A phenylalanine on a beta strand sat at the centre of this site, with side chains from the binder's CDR2 and CDR3 loops gathered around its ring. The target was a helix-turn-helix domain-containing protein, possibly just one domain of it, and the binder was a nanobody.

Target sequence: MFENYDDVVHVEDLMEMLDIGRNKAYELLQSGKVKSFKIGKSYRIPKVCIQQYVLSKVNMKIEEFTGNSY

Starting nanobody: QVQLVESGGGLVQAGGSLRLSCAASGSIDGMFMVGWYRQAPGKQRELVAAIIFGYVKVYADSVKGRFTISRGNAKNTVYLQMNSLSVEDTAVYYCAALSRWDGVIDLLNIENAYWGQGTQVTVSS

Predicted structure:
Amino acid sequence: MFENYDDVVHVEDLMEMLDIGRNKAYELLQSGKVKSFKIGKSYRIPKVCIQQYVLSKVNMKIEEFTGNSY
Amino acid sequence: QVQLVESGGGLVQAGGSLRLSCAASGSIDGMFMVGWYRQAPGKQRELVAAIIFGYVKVYADSVKGRFTISRGNAKNTVYLQMNSLSVEDTAVYYCAALSRWDGVIDLLNIENAYWGQGTQVTVSS
Repeated sequence: MFENYDDVVHVEDLMEMLDIGRNKAYELLQSGKVKSFKIGKSYRIPKVCIQQYVLSKVNMKIEEFTGNSY
Repeated sequence: QVQLVESGGGLVQAGGSLRLSCAASGSIDGMFMVGWYRQAPGKQRELVAAIIFGYVKVYADSVKGRFTISRGNAKNTVYLQMNSLSVEDTAVYYCAALSRWDGVIDLLNIENAYWGQGTQVTVSS
């Protein structure tokens, strides 16, 4: 999921990945629905936290892919 | 609940190297962040390096390319390899671990972390 993105992304990537506006992206970060960290003023968002948010919306857990699919 | 003990500090000449160790009383596999901070006399504690979710590595700009954070083979140890040391690296180095991740974590001002007692690193010119 999100294979073309780095392991840690910025707010602009979050907006693109979820197809949401800046206000909604900051709302998700500030509410803690998407876990993140800051160094100074810059939000840094682990890709796994975005994946976890997406899976929670579809009532799924992040699962390990075993390589026996396809 | 978790206790952290740093070791490996000491006196070293500029240009030299040191390896700091942080040993936890239990496994750190359940920690959201384990990392190193430092505090020089009269200055605020600052982030040096951290491992997030066990694999995402973050470094302060002042140490990038010189310092390397890593996990030990044991599940309870984190290392900081410090190369090309300068007088500006003189500080007490602290290990920190975070067991809870509530919302946005400010890595420059972390709260509710477990802290070690610190190890002194002194770099002479």

The structures and the changes in binding were all computed, with nothing measured at the bench. Residues are numbered sequentially along each chain, not by an antibody scheme.

In the starting model, the backbone of binder Ile105 and Leu107 in CDR3 paired with the target's backbone at Ser36 and Lys38, on either side of Phe37. CDR2 covered that ring and a neighbouring target patch that included Val8, Pro46 and Val48. Each candidate was made from the best design so far, the incumbent, and compared with it.

## Candidate 1: position 105

With glutamine in place of Ile105, predicted binding dropped. The isoleucine had made backbone hydrogen bonds to target Ser36 and Lys38. Glutamine could in principle do the same, which suggested that the side chain mattered too, but the complex was too uncertain to show how.

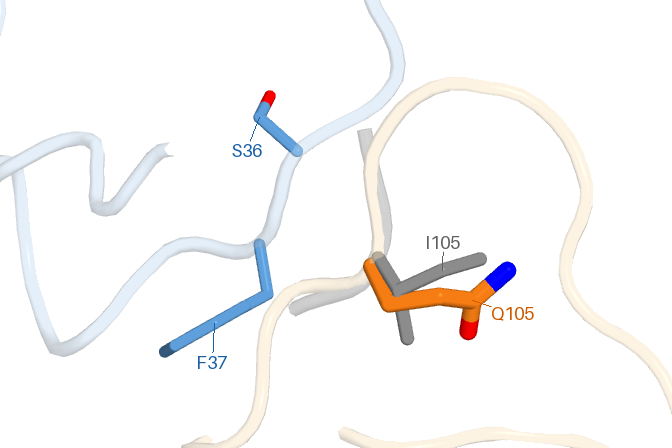
Glutamine in place of Ile105 near target Ser36 and Phe37, with the old side chain gray, the new one orange and target residues blue. Dashes in these pictures mark polar contacts in a single prediction; the text follows the consensus of the predictions, so the two can differ.

## Candidate 2: position 56

Isoleucine in place of Val56 was predicted to strengthen binding. The valine, in CDR2, had rested against target Val8; isoleucine kept that contact and also reached Pro46. Its extra carbon probably filled a little hydrophobic space while preserving the beta-branched shape. This candidate became the incumbent.

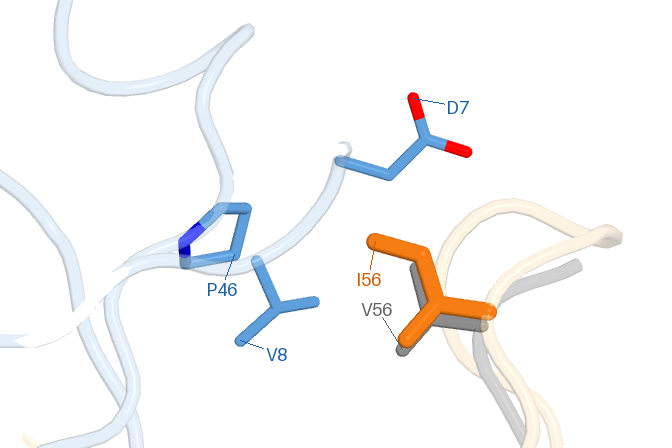
Isoleucine in place of Val56, with target Asp7, Val8 and Pro46.

## Candidate 3: position 103

When the binder carried tryptophan in place of Gly103, its expected affinity fell sharply. This CDR3 glycine had only brushed target Gly32, Lys35 and Ser36. The variant could not be placed reliably, so I could only infer that the loop needed glycine's small size or backbone freedom.

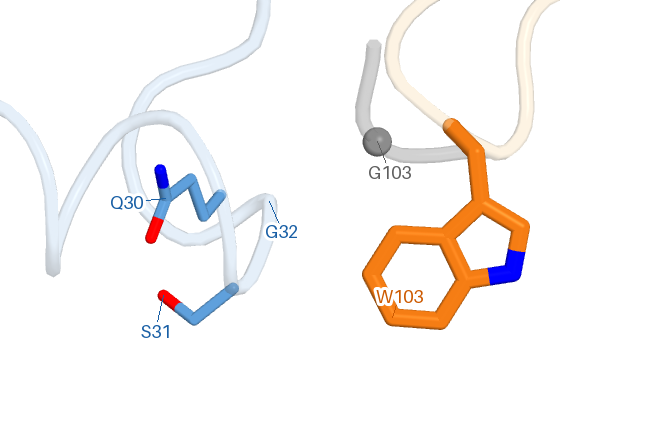
Tryptophan in place of Gly103, with target Gln30, Ser31 and Gly32.

## Candidate 4: position 32

Valine was tried in place of the binder's Phe32, and modelled binding held about steady. Neither side chain made a lasting contact with the target from this CDR1 position, which probably explained the indifference. The incumbent kept its phenylalanine.

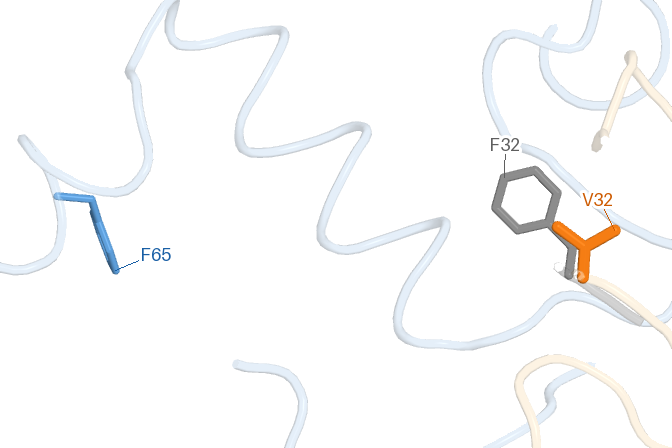
Valine in place of binder Phe32, with target Phe65.

## Candidate 5: position 55

Phenylalanine in place of Tyr55 left predicted binding essentially unchanged. Either ring lay against target Asp7, so the hydroxyl of this CDR2 tyrosine seemed dispensable. Binder Trp101 picked up a backbone hydrogen bond to target Lys35 without evident benefit, and the tyrosine stayed.

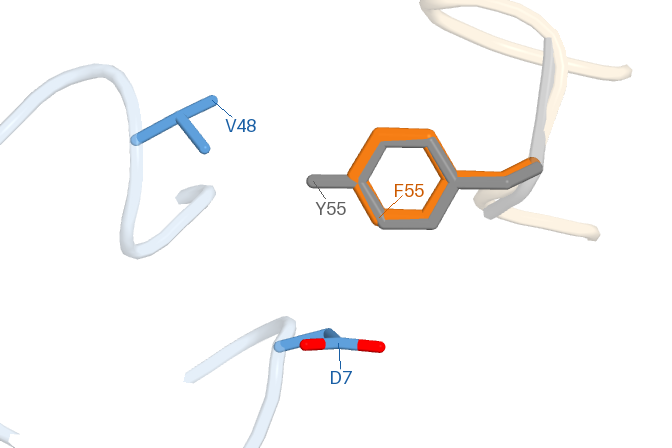
Phenylalanine in place of Tyr55, beside target Asp7 and Val48.

## Candidate 6: position 101

Given histidine in place of Trp101, the binder lost computed affinity. The CDR3 tryptophan had spread across target Lys35, Ser36 and Phe37 and hydrogen-bonded to the Ser36 backbone. Histidine kept the bond but packed against Lys35 alone, and binder Ile105 lost its backbone bond to target Ser36. New contacts at target Gly40 apparently could not replace the broad indole surface.

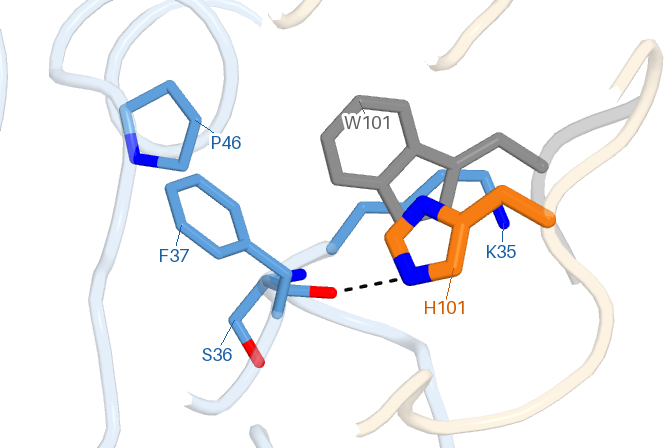
Histidine in place of Trp101, with target Lys35, Ser36, Phe37 and Pro46.

## Candidate 7: position 53

With leucine in place of Phe53, binding rose in the model. The CDR2 ring had touched target Pro46, Val48 and Cys49, whereas leucine touched only Pro46. Binder Trp101 gained a backbone hydrogen bond to target Lys35 and lost contact with Phe37. These changes did not readily explain the gain, though a smaller side chain may have let the loops settle more comfortably. The leucine was carried forward.

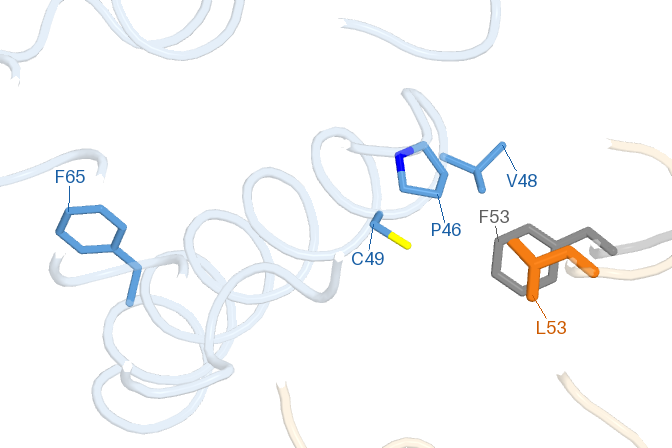
Leucine in place of Phe53, with target Pro46, Val48, Cys49 and Phe65.

## Candidate 8: position 103

Histidine in place of Gly103 was predicted to weaken binding. In this incumbent the glycine made a backbone hydrogen bond to target Ser36. Histidine found no stable contact, and binder Ile105 lost both its bond to target Ser36 and its packing against Phe37. A side chain here probably disturbed the way CDR3 met the strand.

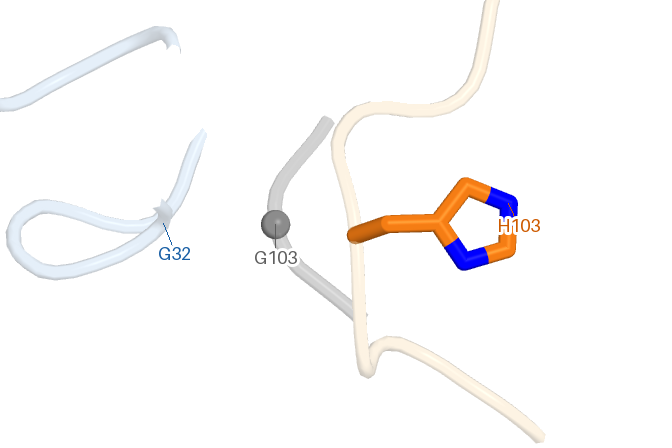
Histidine in place of Gly103, near target Gly32.

## Candidate 9: position 56

When the binder carried tryptophan in place of Ile56, its modelled affinity fell steeply. Isoleucine by now nestled among target Val8, Phe37 and Pro46, but tryptophan reached only Val8. Binder Val58, Val104 and Ile105 all came off target Phe37, although binder Phe32 moved onto it. The indole was probably too bulky for the space.

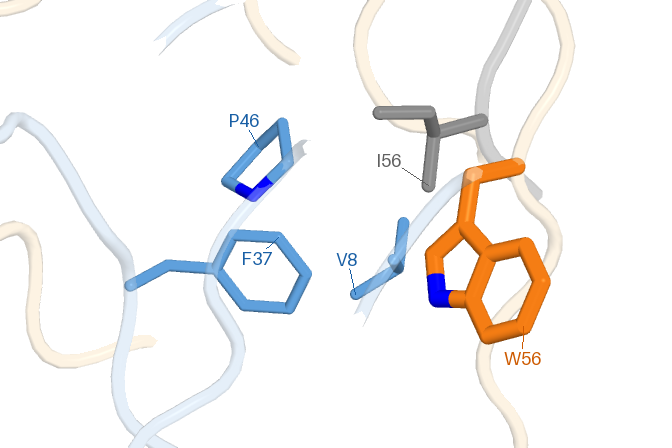
Tryptophan in place of Ile56, with target Val8, Phe37 and Pro46.

## Candidate 10: position 104

Proline was tried in place of Val104, and predicted binding rose. The CDR3 valine had contacted target Phe37, Lys38 and Tyr43. Proline gave up Phe37, kept the others and added Leu29 and Gln30 on a target helix. Its ring restricts the backbone and may have held the loop in a turn that met helix and strands together. This became the incumbent.

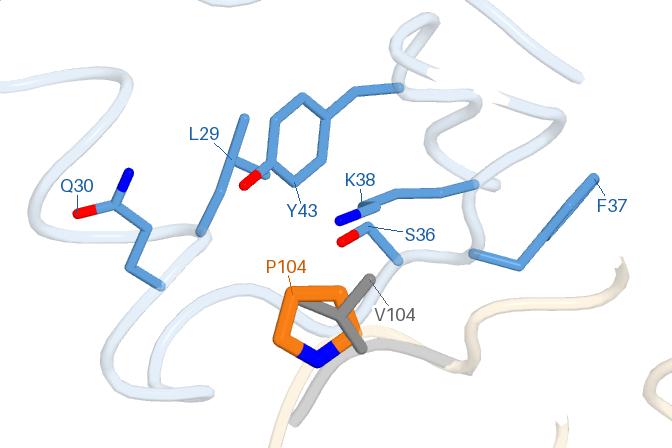
Proline in place of Val104, with target Leu29, Gln30, Phe37, Lys38 and Tyr43.

## Candidate 11: position 104

Leucine in place of Pro104 weakened computed binding. It returned to the valine's target partners, Phe37, Lys38 and Tyr43, and let go of Leu29 and Gln30. Binder Gly103 regained its backbone bond to target Ser36, but that seemed worth less than proline's rigidity or its reach to the helix.

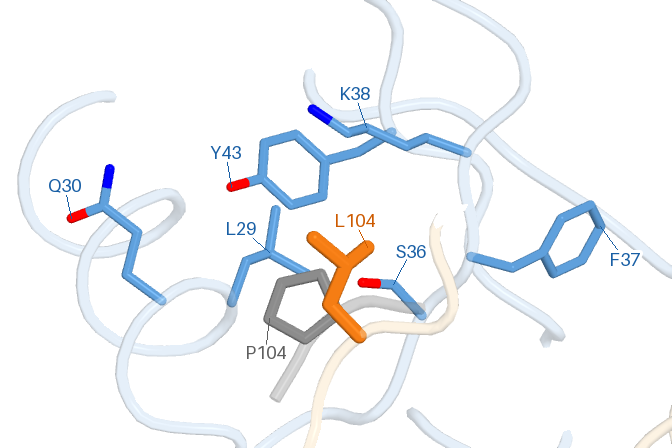
Leucine in place of Pro104, with target Leu29, Gln30, Phe37, Lys38 and Tyr43.

## Candidate 12: position 105

Given valine in place of Ile105, the binder had far lower predicted affinity. Isoleucine had leaned on target Phe37 while its backbone bonded to Ser36 and Lys38; valine retained only the Lys38 bond. Binder Ile56 also lost target Phe37. I took this to mean that isoleucine's full hydrophobic length helped seat the backbone, which also fitted the glutamine result.

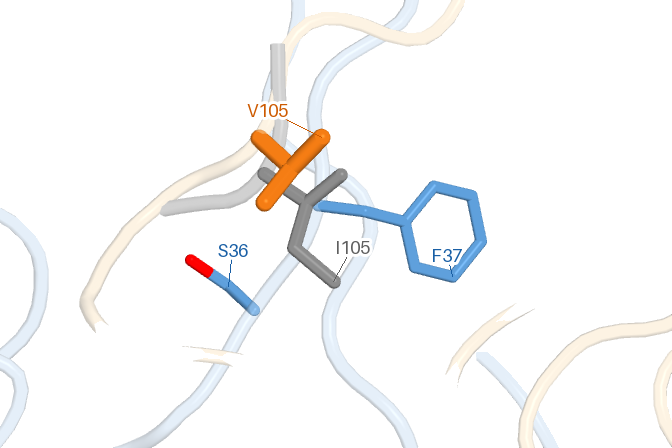
Valine in place of Ile105, beside target Ser36 and Phe37.

## Candidate 13: position 104

With threonine in place of Pro104, modelled binding dropped. Threonine hydrogen-bonded to target Ser36 and lay against Ser36, Phe37, Lys38 and Tyr43, but missed Leu29 and Gln30. As with leucine, more contact along the strand apparently did not compensate for losing the ring and the helix.

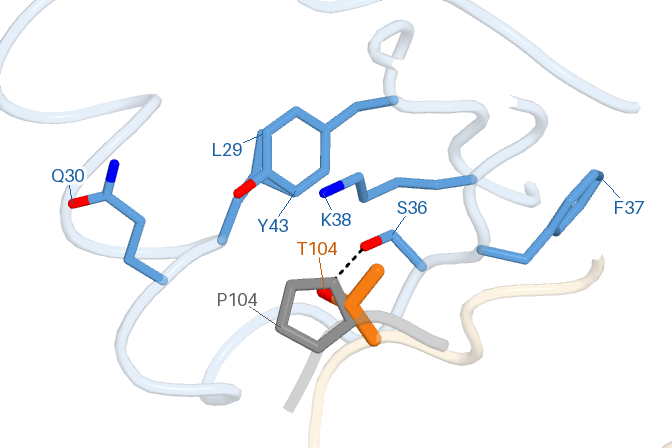
Threonine in place of Pro104, with target Leu29, Gln30, Ser36, Phe37, Lys38 and Tyr43.

## Candidate 14: position 102

Proline in place of Asp102 was expected to weaken binding. The CDR3 aspartate had merely grazed target Ser31, Gly32 and Lys35, and proline made no consistent contact. Next door, binder Trp101 lost its backbone bond to target Lys35 and its packing against Ser36. Constraining the backbone here probably shifted the tryptophan.

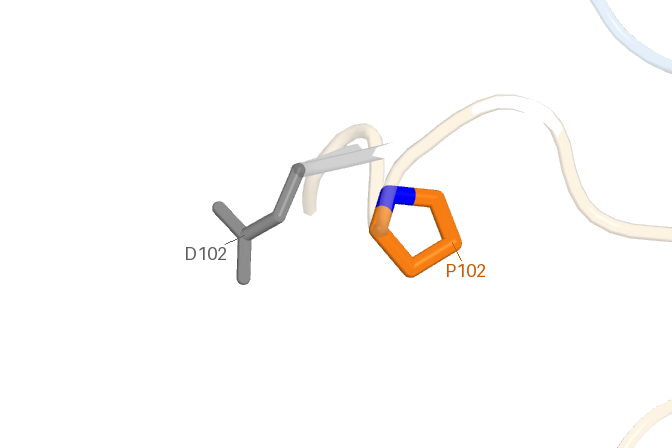
Proline in place of Asp102, with the old binder superimposed on the new pose.

## Candidate 15: position 106

When the binder carried glycine in place of Asp106, its computed affinity fell a long way. The aspartate had made only glancing contact with target Lys38, and the variant gave no trustworthy pose, so contacts could not explain the loss. Glycine may have loosened CDR3 between its strand-pairing residues, Ile105 and Leu107.

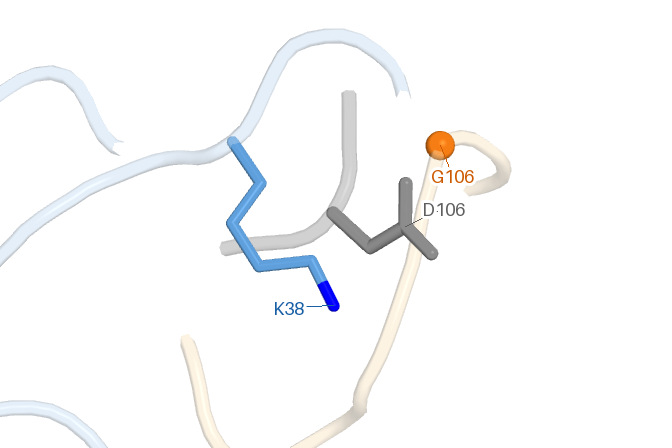
Glycine in place of Asp106 near target Lys38, with the variant superimposed on the earlier design's pose.

## Candidate 16: position 55

Lysine was tried in place of Tyr55, and predicted binding dropped heavily. Tyrosine had lightly touched target Asp7 and Val48. Lysine formed no lasting contact, even with that aspartate's opposite charge nearby, and binder Ile56 came off target Phe37. Since phenylalanine had been tolerated, the aromatic ring seemed to be what counted, perhaps as a support for CDR2.

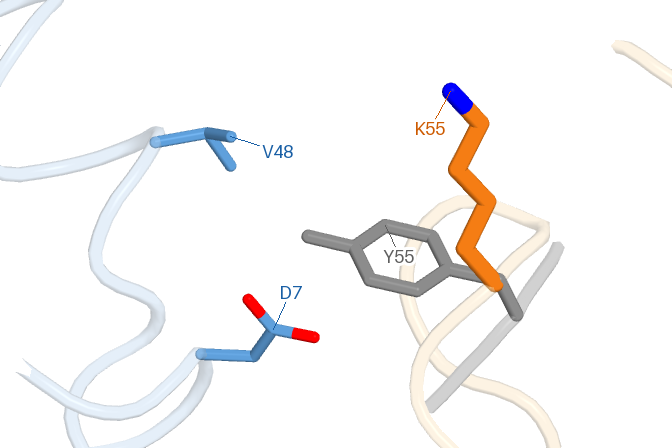
Lysine in place of Tyr55, with target Asp7 and Val48.

## Candidate 17: position 103

Threonine in place of Gly103 greatly weakened modelled binding. Glycine had skimmed target Gln30, Gly32 and Ser36, while threonine skimmed only Gln30. Binder Ile105 lost its bond to target Ser36, and both it and binder Ile56 lost target Phe37. The echo of the histidine result suggested that even a modest side chain distorted this turn.

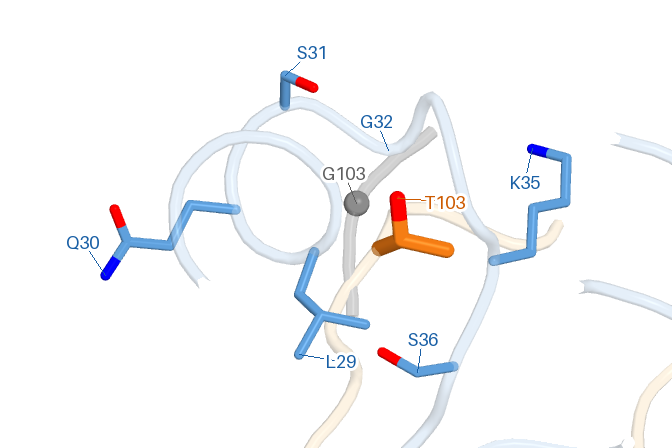
Threonine in place of Gly103, with target Leu29 through Gly32, Lys35 and Ser36.

## Candidate 18: position 56

Given methionine in place of Ile56, the binder had much lower expected affinity. Methionine touched the same target residues, Val8, Phe37 and Pro46, so its own contacts did not explain the fall. Farther off, binder Trp101 lost its bond to target Lys35 and its packing against Ser36, and binder Pro104 lost target Leu29. A long, flexible chain may have seated the binder less well than a compact, branched one.

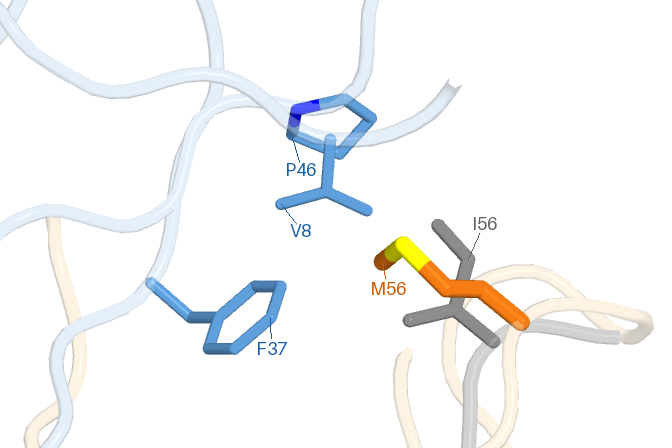
Methionine in place of Ile56, with target Val8, Phe37 and Pro46.

## Candidate 19: position 104

With isoleucine in place of Pro104, binding dropped in the prediction. Isoleucine kept target Leu29, Lys38 and Tyr43 but not Gln30, so simply reaching the helix seemed insufficient. Of the residues tried here, only proline both engaged target Gln30 and locked the backbone, and either could have been its advantage.

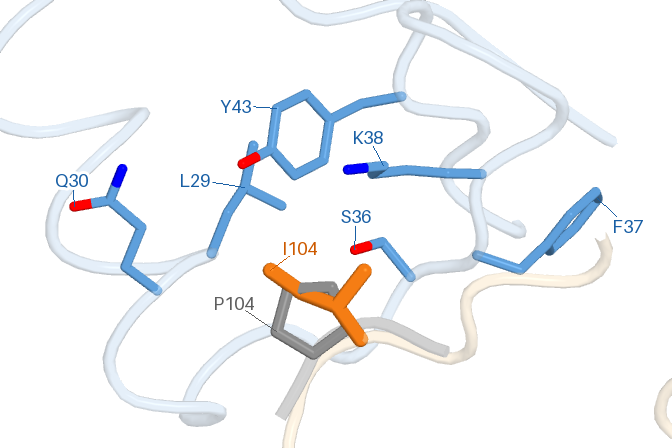
Isoleucine in place of Pro104, with target Leu29, Gln30, Lys38 and Tyr43.

## The resulting design

Candidate 10 was the best overall, carrying leucine in place of Phe53, isoleucine in place of Val56 and proline in place of Val104. Its predicted binding was far better than that of the start, and its interface was modelled with confidence.

Final nanobody: QVQLVESGGGLVQAGGSLRLSCAASGSIDGMFMVGWYRQAPGKQRELVAAIILGYIKVYADSVKGRFTISRGNAKNTVYLQMNSLSVEDTAVYYCAALSRWDGPIDLLNIENAYWGQGTQVTVSS

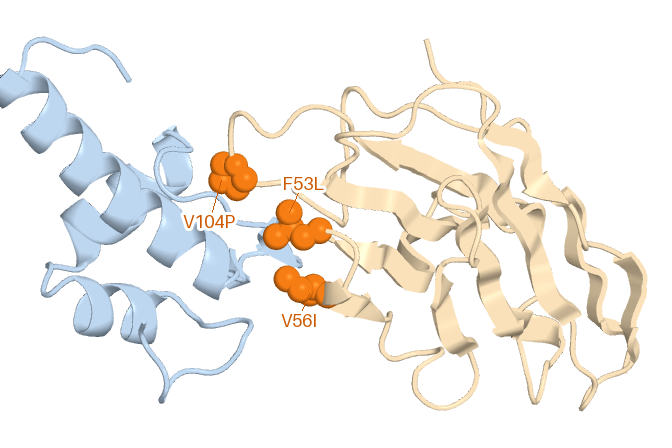
The whole final complex, with the target pale blue, the binder pale orange and the side chains that differ from the start as orange spheres.

## What this target wanted

The predictions favored a CDR3 whose backbone paired with target Ser36 and Lys38 through binder Ile105 and Leu107. Those residues joined binder Ile52, Ile56 and Val58 in an aliphatic collar around target Phe37, while binder Leu108 covered target Ile39 and Gly40. Among the side chains tried, the binder did best with isoleucine at 56 and 105, leucine at 53, tryptophan at 101, proline at 104 and an aromatic ring at 55.

They disfavored bulky or flexible replacements at binder position 56, shorter or polar ones at 105, lysine at 55 and every side chain tried at 103. Proline at 102 and glycine at 106 also fared poorly, so loop residues that scarcely met the target still deserved care, probably because they positioned the ones that did.